# Side-chain replacements in a minibinder against a Bacteroidota probable redox protein

A helical cysteine, lying close to an isoleucine and an alanine, marks a small nonpolar patch among the charged residues of this site. The target is a C_GCAxxG_C_C family probable redox protein from Bacteroidota, or possibly one domain of it, and the binder is an 86-residue helical miniprotein. All structures described here, and all gains, losses and neutral effects, are computed rather than measured.

Target sequence: MKKDLAVELFSKGFNCSQSVLAVLGPDLGLPQEQCLKVACAFGAGMARQQLTCGAVTGALMALGLKYGKGEHDDDACKLLTYRKTTDFVTAFMAKHQSIVCRDLLHGLDMNSPVGIDEINRLNLFNSSCPRYVADAVDIALCIVEDELMVF

Starting binder: DDDDDDDDDEEEELIRELRKLIRFAKIFLEDRDEDDGDSPESNERPLRYLMKLGRRILERYGGFNSAEIAELMIEFAELLLELAKQ

This is the structural model for those sequences.
């Protein structure tokens, strides 16, 4: 299962975005090494700023590889990509209620001593984050395999 | 010949949509043991989402009654009931 490969990459020390994109991207035309490099900046909600979850951004980059408007595509591709993105975000939020790293880590600040201690005490990096990684892979796969809407 | 619709393509689309709903429902059930797991409110949102999608699919593709569609609908209903019990 691609979700299990992504969780394995995460357990090896790659961030959430690297882990998701690296298992989805090669089948979509971006070699794994480039997936790891391009996704690297998005970990920990964009370099520990705890903004958008890396699992989400990794999946969105994969959707862009599949549907995105390149130089030889028309604007319908951009609109399709926006619709697929909305489908992903809506499904992820239906399960996890946010796409924001801070919210997904129970409001805890990984850059404060108290916050990081609590994240580690609750073991969120090894319990919750792997689930977000796995779910992002599976939701993205459901969407790329389905050309019909999620309205 | 006004009724020469491609019903096989529409039925295949319904089957694909139902399988997608089943996959989403399974994804939504998978995290039961991680968070001390028992927020009924956390299950209300996924349940409402799946029911909304299921209604739209059946409104668009209603009228098919093959054994495969019936089996998928039963599986989806069982997953919805499992979500509702939580």
């Amino acid at each position: 299962m691609k979700k299990d490969l992504a969780v394995e990459l995460f357990s090896k020390g790659f961030n959430c975005s690297q882990s998701v994109l690296a298992v989805l991207g090669p089948d979509l035309g971006l070699p794994q090494e480039q997936c790891l490099k391009v996704a690297c900046a998005f970990g920990a909600g964009m370099a520990r700023q705890q903004l958008t979850c890396g699992a989400v951004t990794g999946a969105l980059m994969a959707l862009g590889l599949k549907y995105g408007k390149g130089e030889h595509d028309d604007d319908a591709c951009k609109l399709l990509t926006y619709r697929k993105t909305t489908d992903f975000v809506t499904a992820f939020m239906a399960k996890h209620q946010s796409i924001v790293c801070r919210d997904l880590l129970h409001g805890l600040d990984m850059n404060s001593p108290v916050g990081i201690d609590e994240i580690n005490r609750l073991n969120l990096f090894n319990s919750s984050c792997p689930r977000y990684v796995a779910d992002a892979v599976d939701i993205a796969l459901c969407i790329v395999e389905d050309e019909l809407m999620v309205f | 010949d006004d009724d020469d619709d491609d019903d096989d393509d529409e039925e295949e689309e319904l089957i694909r949509e139902l399988r997608k709903l089943i996959r989403f429902a399974k994804i939504f059930l998978e995290d039961r043991d991680e968070d001390d797991g028992d927020s009924p409110e956390s299950n209300e949102r996924p349940l409402r989402y799946l029911m909304k999608l299921g209604r739209r699919i059946l409104e668009r593709y209603g009228g098919f009654n093959s054994a495969e569609i019936a089996e998928l609908m039963i599986e989806f209903a069982e997953l919805l009931l499992e979500l509702a019990k939580q």

On the binder's first helix, Phe24 covers target Ala91, Ile139 and Cys142, flanked by binder Arg23, Ile27 and Phe28. From the second helix, Arg45, Pro46 and Tyr49 gather around target Ala94. Each step makes replacements in the best binder so far, called the parent, and is judged against it.

## 1. P46Q+K52R

In the binder's second helix, Pro46 rests against target Ala94, while Lys52 has no lasting target contact. The variant outperforms the starting design in silico and becomes the parent.

The pose shifts: Gln46 meets target Lys95, and binder Arg45 gains hydrogen bonds to the backbone of target Ala94 and Lys95. Arg52 remains unengaged. Removing proline may let the helix settle differently, although neither replacement is tested alone.

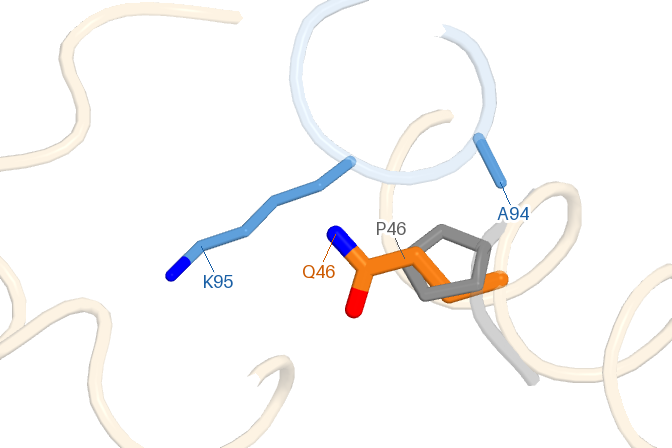
P46Q near target Ala94 and Lys95, with the old side chain in gray, the new one in orange and target residues in blue. Dashes in these pictures mark polar contacts in a single prediction; the description keeps to bonds found in a majority of the models.

## 2. K20L

Lys20, on the binder's first helix, lies against target Cys142 and is replaced by leucine. The result is a predicted loss, so the parent stays.

The variant cannot be placed reliably on the target. Leucine preserves hydrocarbon bulk but removes a positive charge, which may matter to this parent near the target's acidic residues.

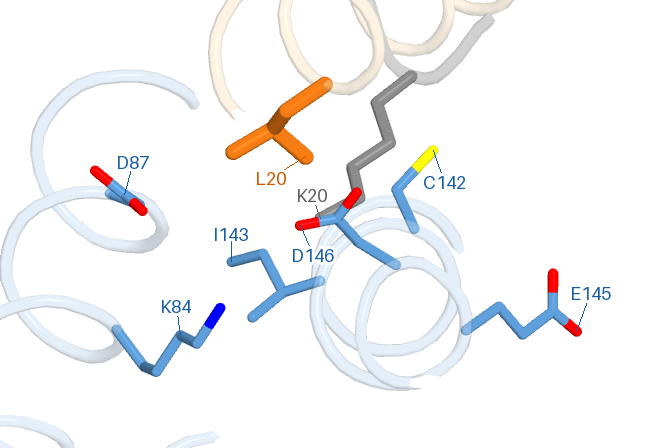
K20L near target Asp87, Cys142, Glu145 and Asp146.

## 3. K20Y

Tyrosine takes the place of the same binder lysine beside target Cys142. This variant is far inferior by the score and is discarded.

No dependable pose emerges. Besides lacking the charge, a rigid aromatic ring may fit poorly where lysine can bend.

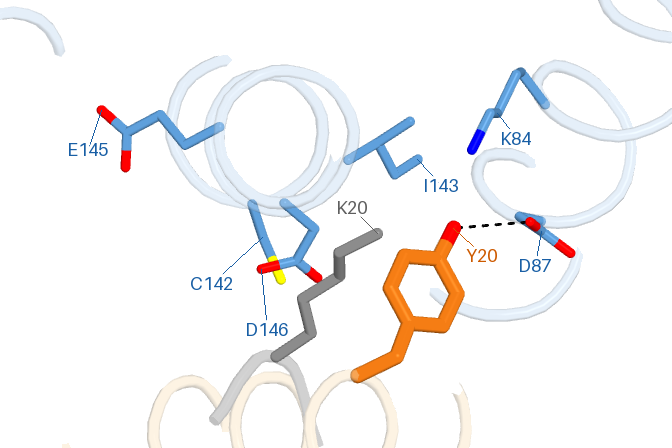
K20Y with target Cys142, Ile143, Glu145 and Asp146.

## 4. K20W+Y49W

Tryptophan replaces both binder Lys20, which touches target Cys142, and binder Tyr49, which covers target Thr90, Ala91 and Ala94 and hydrogen-bonds to the Ala91 backbone. The pair is predicted to be very harmful and is dropped.

The binding arrangement is uncertain. Either large indole ring could crowd the interface, and their effects cannot be separated.

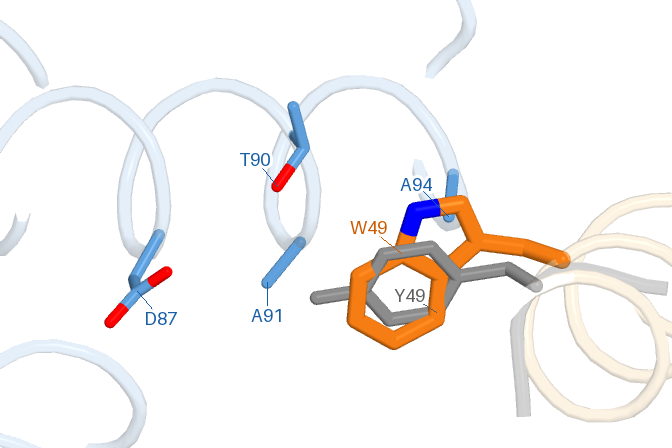
Y49W beside target Asp87, Thr90, Ala91 and Ala94.

## 5. K20I+D36N

Binder Lys20, against target Cys142, becomes isoleucine, and Asp36, a binder loop residue without a stable target partner, becomes asparagine. The variant underperforms in silico, leaving the parent in place.

There is no trustworthy pose to interpret. The earlier results cast suspicion on the loss of lysine, but Asn36 may also contribute.

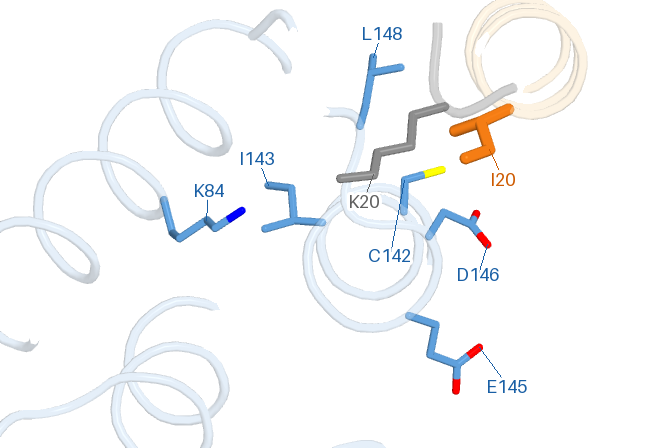
K20I near target Cys142, Ile143, Asp146 and Leu148.

## 6. K20S

This step shortens binder Lys20, the neighbor of target Cys142, to a small polar serine. A large predicted loss follows, and lysine is retained.

The complex is again poorly defined. Because small and large replacements both lose, crowding alone is an unlikely explanation; this parent may depend on lysine's reach or charge.

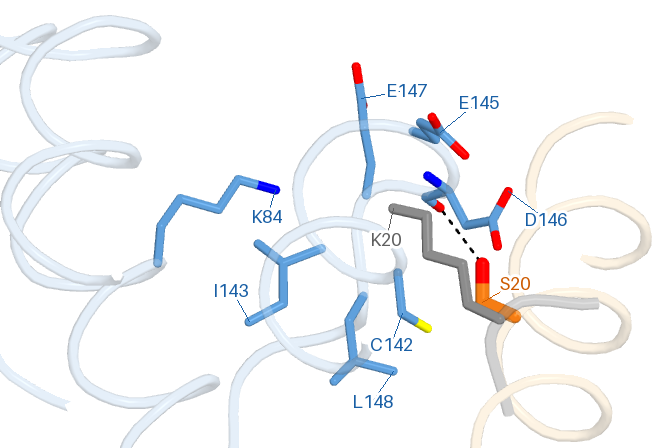
K20S with target Cys142, Glu145, Asp146 and Glu147.

## 7. S42R

Ser42, in the binder's second helix, only grazes target Lys95. Its replacement by arginine is predicted to be helpful and is carried forward.

Arg42 itself finds no consistent partner. Elsewhere, binder Asp35 gains a salt bridge to target Arg131 and binder Arg45 a hydrogen bond to target Gln97, while binder Gln46 leaves target Lys95. The benefit appears indirect, perhaps arising from an adjustment of the helix and the acidic loop before it.

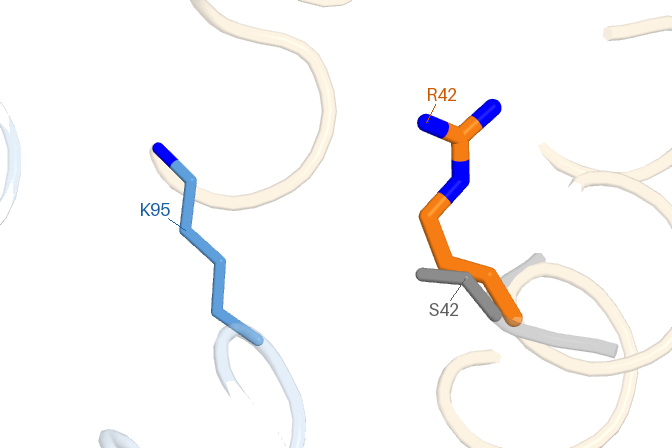
S42R near target Lys95.

## 8. K20I

Isoleucine is now the sole replacement, at a binder lysine that touches target Cys142 and, in this parent, forms a salt bridge with target Asp87. The variant greatly underperforms in silico and is set aside.

Its position on the target is unresolved. Isoleucine cannot pair with Asp87, so losing that charge partner is a plausible cause in this background.

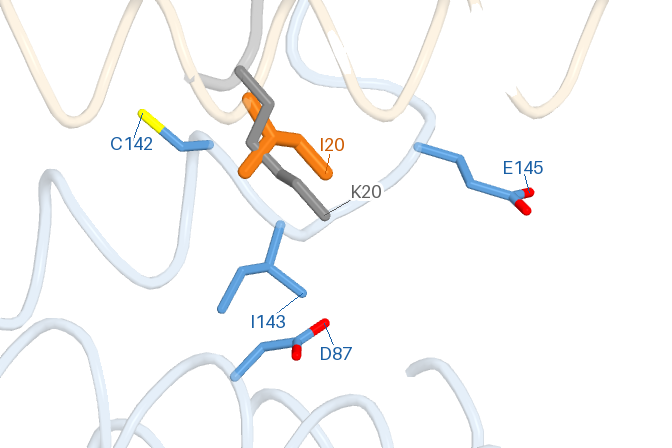
K20I beside target Asp87, Cys142, Ile143 and Glu145.

## 9. D31G+L81A

Binder loop residue Asp31 forms salt bridges with target Lys95 and Arg131 but also sits near the like-charged target Asp135. Leu81, in the binder's third helix, makes no regular target contact. The replacements are predicted to be harmless, with no advantage, and the parent is kept.

Gly31 only brushes Arg131, and Ala81 stays off the target. The links from binder Lys20 to target Asp87 and binder Arg45 to target Gln97 also disappear. Relief of repulsion from Asp135 may offset the lost attractions.

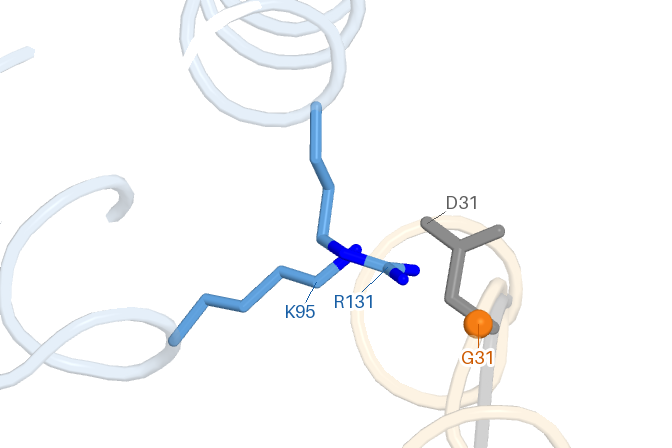
D31G with target Lys95 and Arg131.

## 10. D1N+F28E

The binder's terminal Asp1 has no settled target contact, whereas Phe28 on its first helix lies across target Ala91, Ala94 and Lys95. By the score, the variant is far inferior, and it is rejected.

No reliable pose is obtained. Glu28 is the likelier cause, since a carboxylate pressed against two alanines would shed water with little compensation.

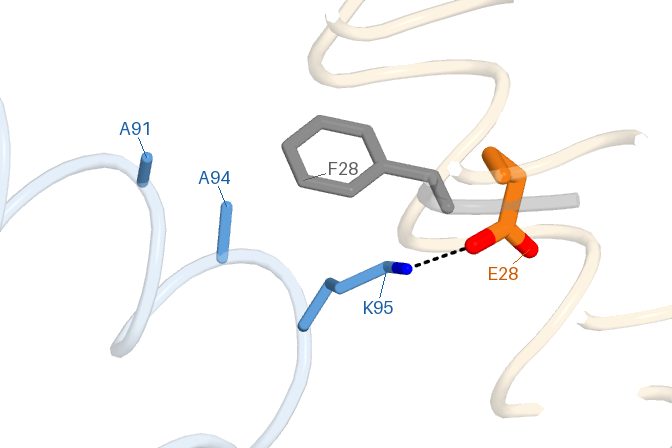
F28E near target Ala91, Ala94 and Lys95.

## 11. F24W+D35T

Binder Phe24 covers target Ala91, Ile139 and Cys142, and binder Asp35 pairs with target Arg131. Replacing them with tryptophan and threonine brings a large predicted loss, so neither is kept.

The placement of the binder becomes doubtful. Tryptophan may be too bulky for the patch, and threonine cannot preserve the salt bridge; either could be responsible.

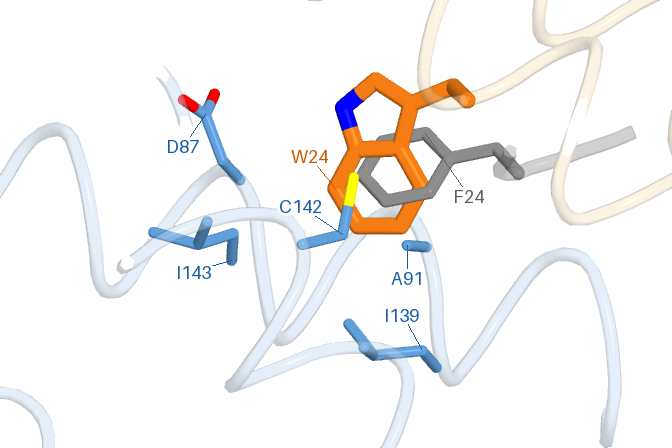
F24W with target Ala91, Ile139 and Cys142.

## 12. F24M+L53K

Methionine replaces binder Phe24 over target Ala91, Ile139 and Cys142, and lysine replaces Leu53, which has no persistent target contact from the second helix. The variant is superior by the score and becomes the parent.

Met24 keeps the same nonpolar partners. Lys53 forms a salt bridge with target Asp87, while binder Lys20 releases both Asp87 and Cys142. Binder Arg45 trades its hydrogen bond to target Gln97 for one to the backbone of target Met93, and binder Gln46 reaches target Ala94. A flexible fit at position 24, the new charge pair, or both may explain the gain.

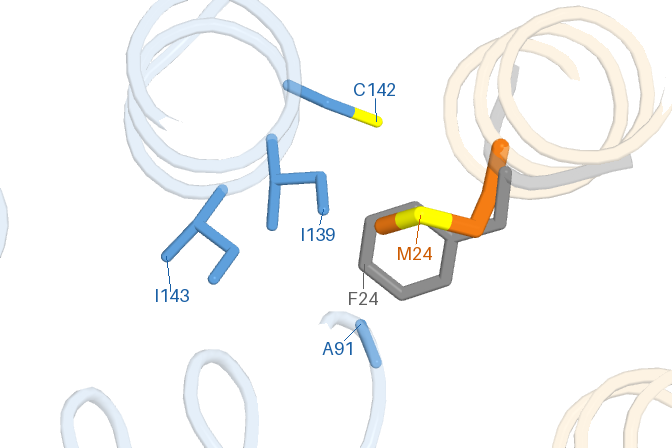
F24M beside target Ala91, Ile139, Cys142 and Ile143.

## 13. D31T+E34Q

Binder loop residues Asp31 and Glu34 both form salt bridges with target Arg131, and both receive neutral replacements. This is predicted to be strongly harmful, and the parent stands.

Thr31 scarcely reaches Arg131 and Gln34 disengages, while binder Gln46 loses a hydrogen bond to the target Ala94 backbone. Since removing Asp31 is tolerated in step 9, the loop may be able to spare one acid but not both, or Glu34 may matter more.

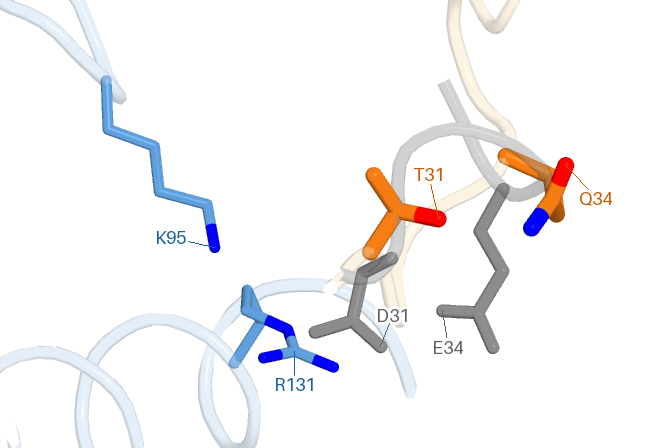
D31T+E34Q near target Lys95 and Arg131.

## 14. F28W+E34G

Binder Phe28, on target Ala91, Ala94 and Lys95, becomes tryptophan, and binder Glu34, paired with target Arg131, becomes glycine. In silico the variant underperforms by a wide margin and is not retained.

Its contacts cannot be assigned with confidence. The larger ring may not fit, although the loss of Glu34, shared with step 13, could also account for the result.

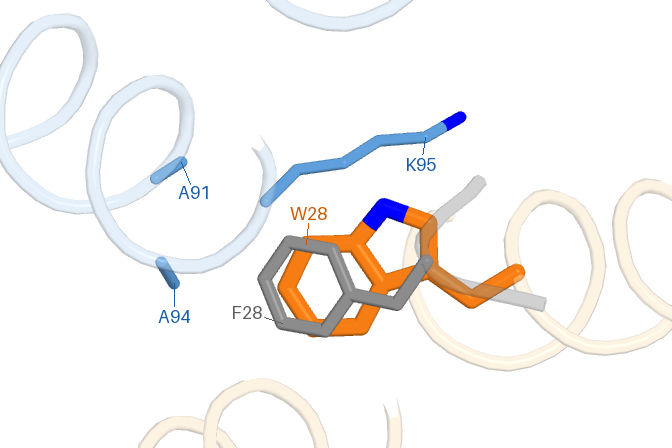
F28W with target Ala91, Ala94 and Lys95.

## 15. E11R+R16K

On the binder's first helix, Glu11 has no sustained target contact and Arg16 leans on target Asp146. The variant is about equivalent by the score, so the parent is unchanged.

Neither new side chain engages the target, and binder Gln46 loses its packing against target Ala94. The Arg16 contact therefore seems dispensable in this parent.

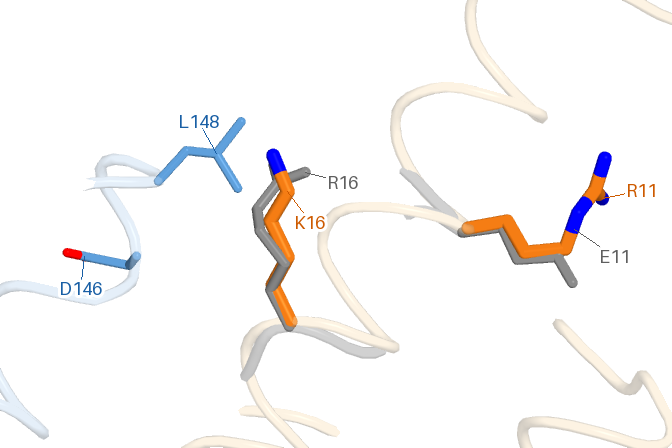
E11R+R16K with target Asp146 and Leu148.

## 16. I27L+E41D

Binder Ile27 sits against target Asp138 and Ile139, with a hydrogen bond from its backbone to target Lys95. Glu41, in the second helix, lightly touches target Gln97. The replacements produce a large predicted loss and are discarded.

Leu27 keeps those contacts and adds target Cys142, and binder Arg23 gains a salt bridge to target Glu147. However, binder Glu30, Asp31 and Arg45 each lose an interaction, with target Lys95, Arg131 and Met93 respectively. Altered branching at position 27 might disturb the adjoining loop, but the contacts do not clearly explain so large an effect.

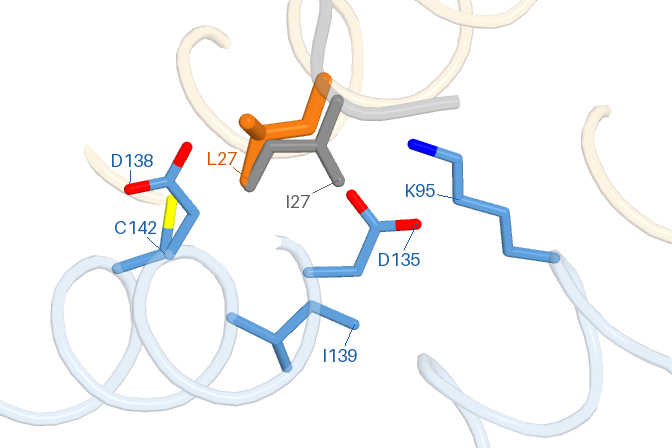
I27L near target Lys95, Asp138, Ile139 and Cys142.

## 17. M24R+R45W

Binder Met24 occupies the patch of target Ala91, Ile139 and Cys142. Binder Arg45 hydrogen-bonds to the backbone of target Met93 and Ala94 and touches target Gln97. The variant proves far inferior by the score and is dropped.

No credible pose is found. Arginine would probably bury a charge in the nonpolar patch, and tryptophan at position 45 may add strain of its own.

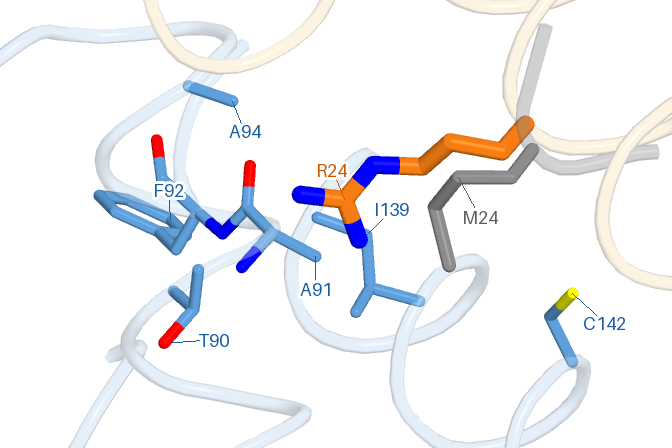
M24R, laid onto the parent's pose, with target Ala91, Ile139 and Cys142.

## 18. K20I+R45A

Binder Lys20 now sits near the like-charged target Lys84, while binder Arg45 contacts target Met93, Ala94 and Gln97. Replacing them with isoleucine and alanine gives a predicted gain, and both are kept.

Ile20 nestles against target Cys142, Glu145 and Asp146, and Ala45 still touches target Ala94. Binder Glu17 gains a hydrogen bond to the target Glu147 backbone, while binder Arg42 and Tyr49 settle against target Gln97 and Asp87 respectively.

The contrast with steps 5 and 8 suggests that context matters. With binder Lys53 now pairing with Asp87, position 20 may be free to become nonpolar. Met24 or Ala45 could also enable the new fit, so isoleucine alone cannot be credited.

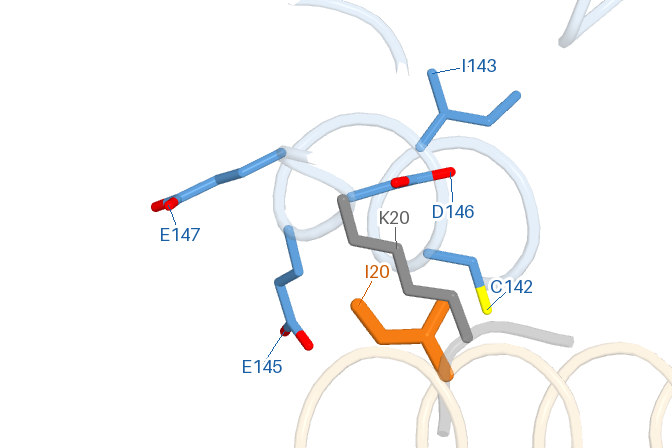
K20I beside target Cys142, Glu145, Asp146 and Glu147.

## The resulting design

The step 18 variant is the best overall and greatly outperforms the starting binder in silico. It carries K20I+F24M+S42R+R45A+P46Q+K52R+L53K, and its interface is predicted with confidence.

Final binder: DDDDDDDDDEEEELIRELRILIRMAKIFLEDRDEDDGDSPERNEAQLRYLMRKGRRILERYGGFNSAEIAELMIEFAELLLELAKQ

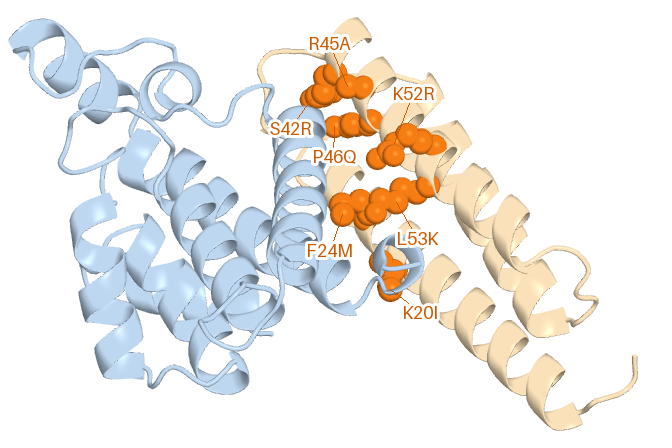
The final complex, with the target in pale blue, the binder in pale orange and side chains that differ from the start as orange spheres.

## What the target wants from a binder

The predictions favor a nonpolar core of moderate bulk. Binder Met24, Ile27 and Phe28 cover the surface formed by target Ala91, Ala94, Ile139 and Cys142, and binder Tyr49 extends it to target Thr90 while hydrogen-bonding to target Asp87. Along the second helix, the preferred combination has arginine at position 42, alanine at 45 and glutamine at 46.

Around this core, they favor complementary charges. The binder's acidic loop pairs Glu30 with target Lys3, Asp31 with target Lys95, and Glu34 and Asp35 with target Arg131. Binder Arg23 meets target Glu145, and binder Lys53 serves target Asp87 and Asp146. Isoleucine at binder position 20 is favored only in the design that also has Met24, Ala45 and Lys53.

The predictions argue against removing binder Lys20 without another positive partner for target Asp87. They also disfavor variants with a charge at binder position 24 or 28, tryptophan at 24, 28, 45 or 49, leucine at 27, or no acid at 34, although each of these warnings rests on paired replacements.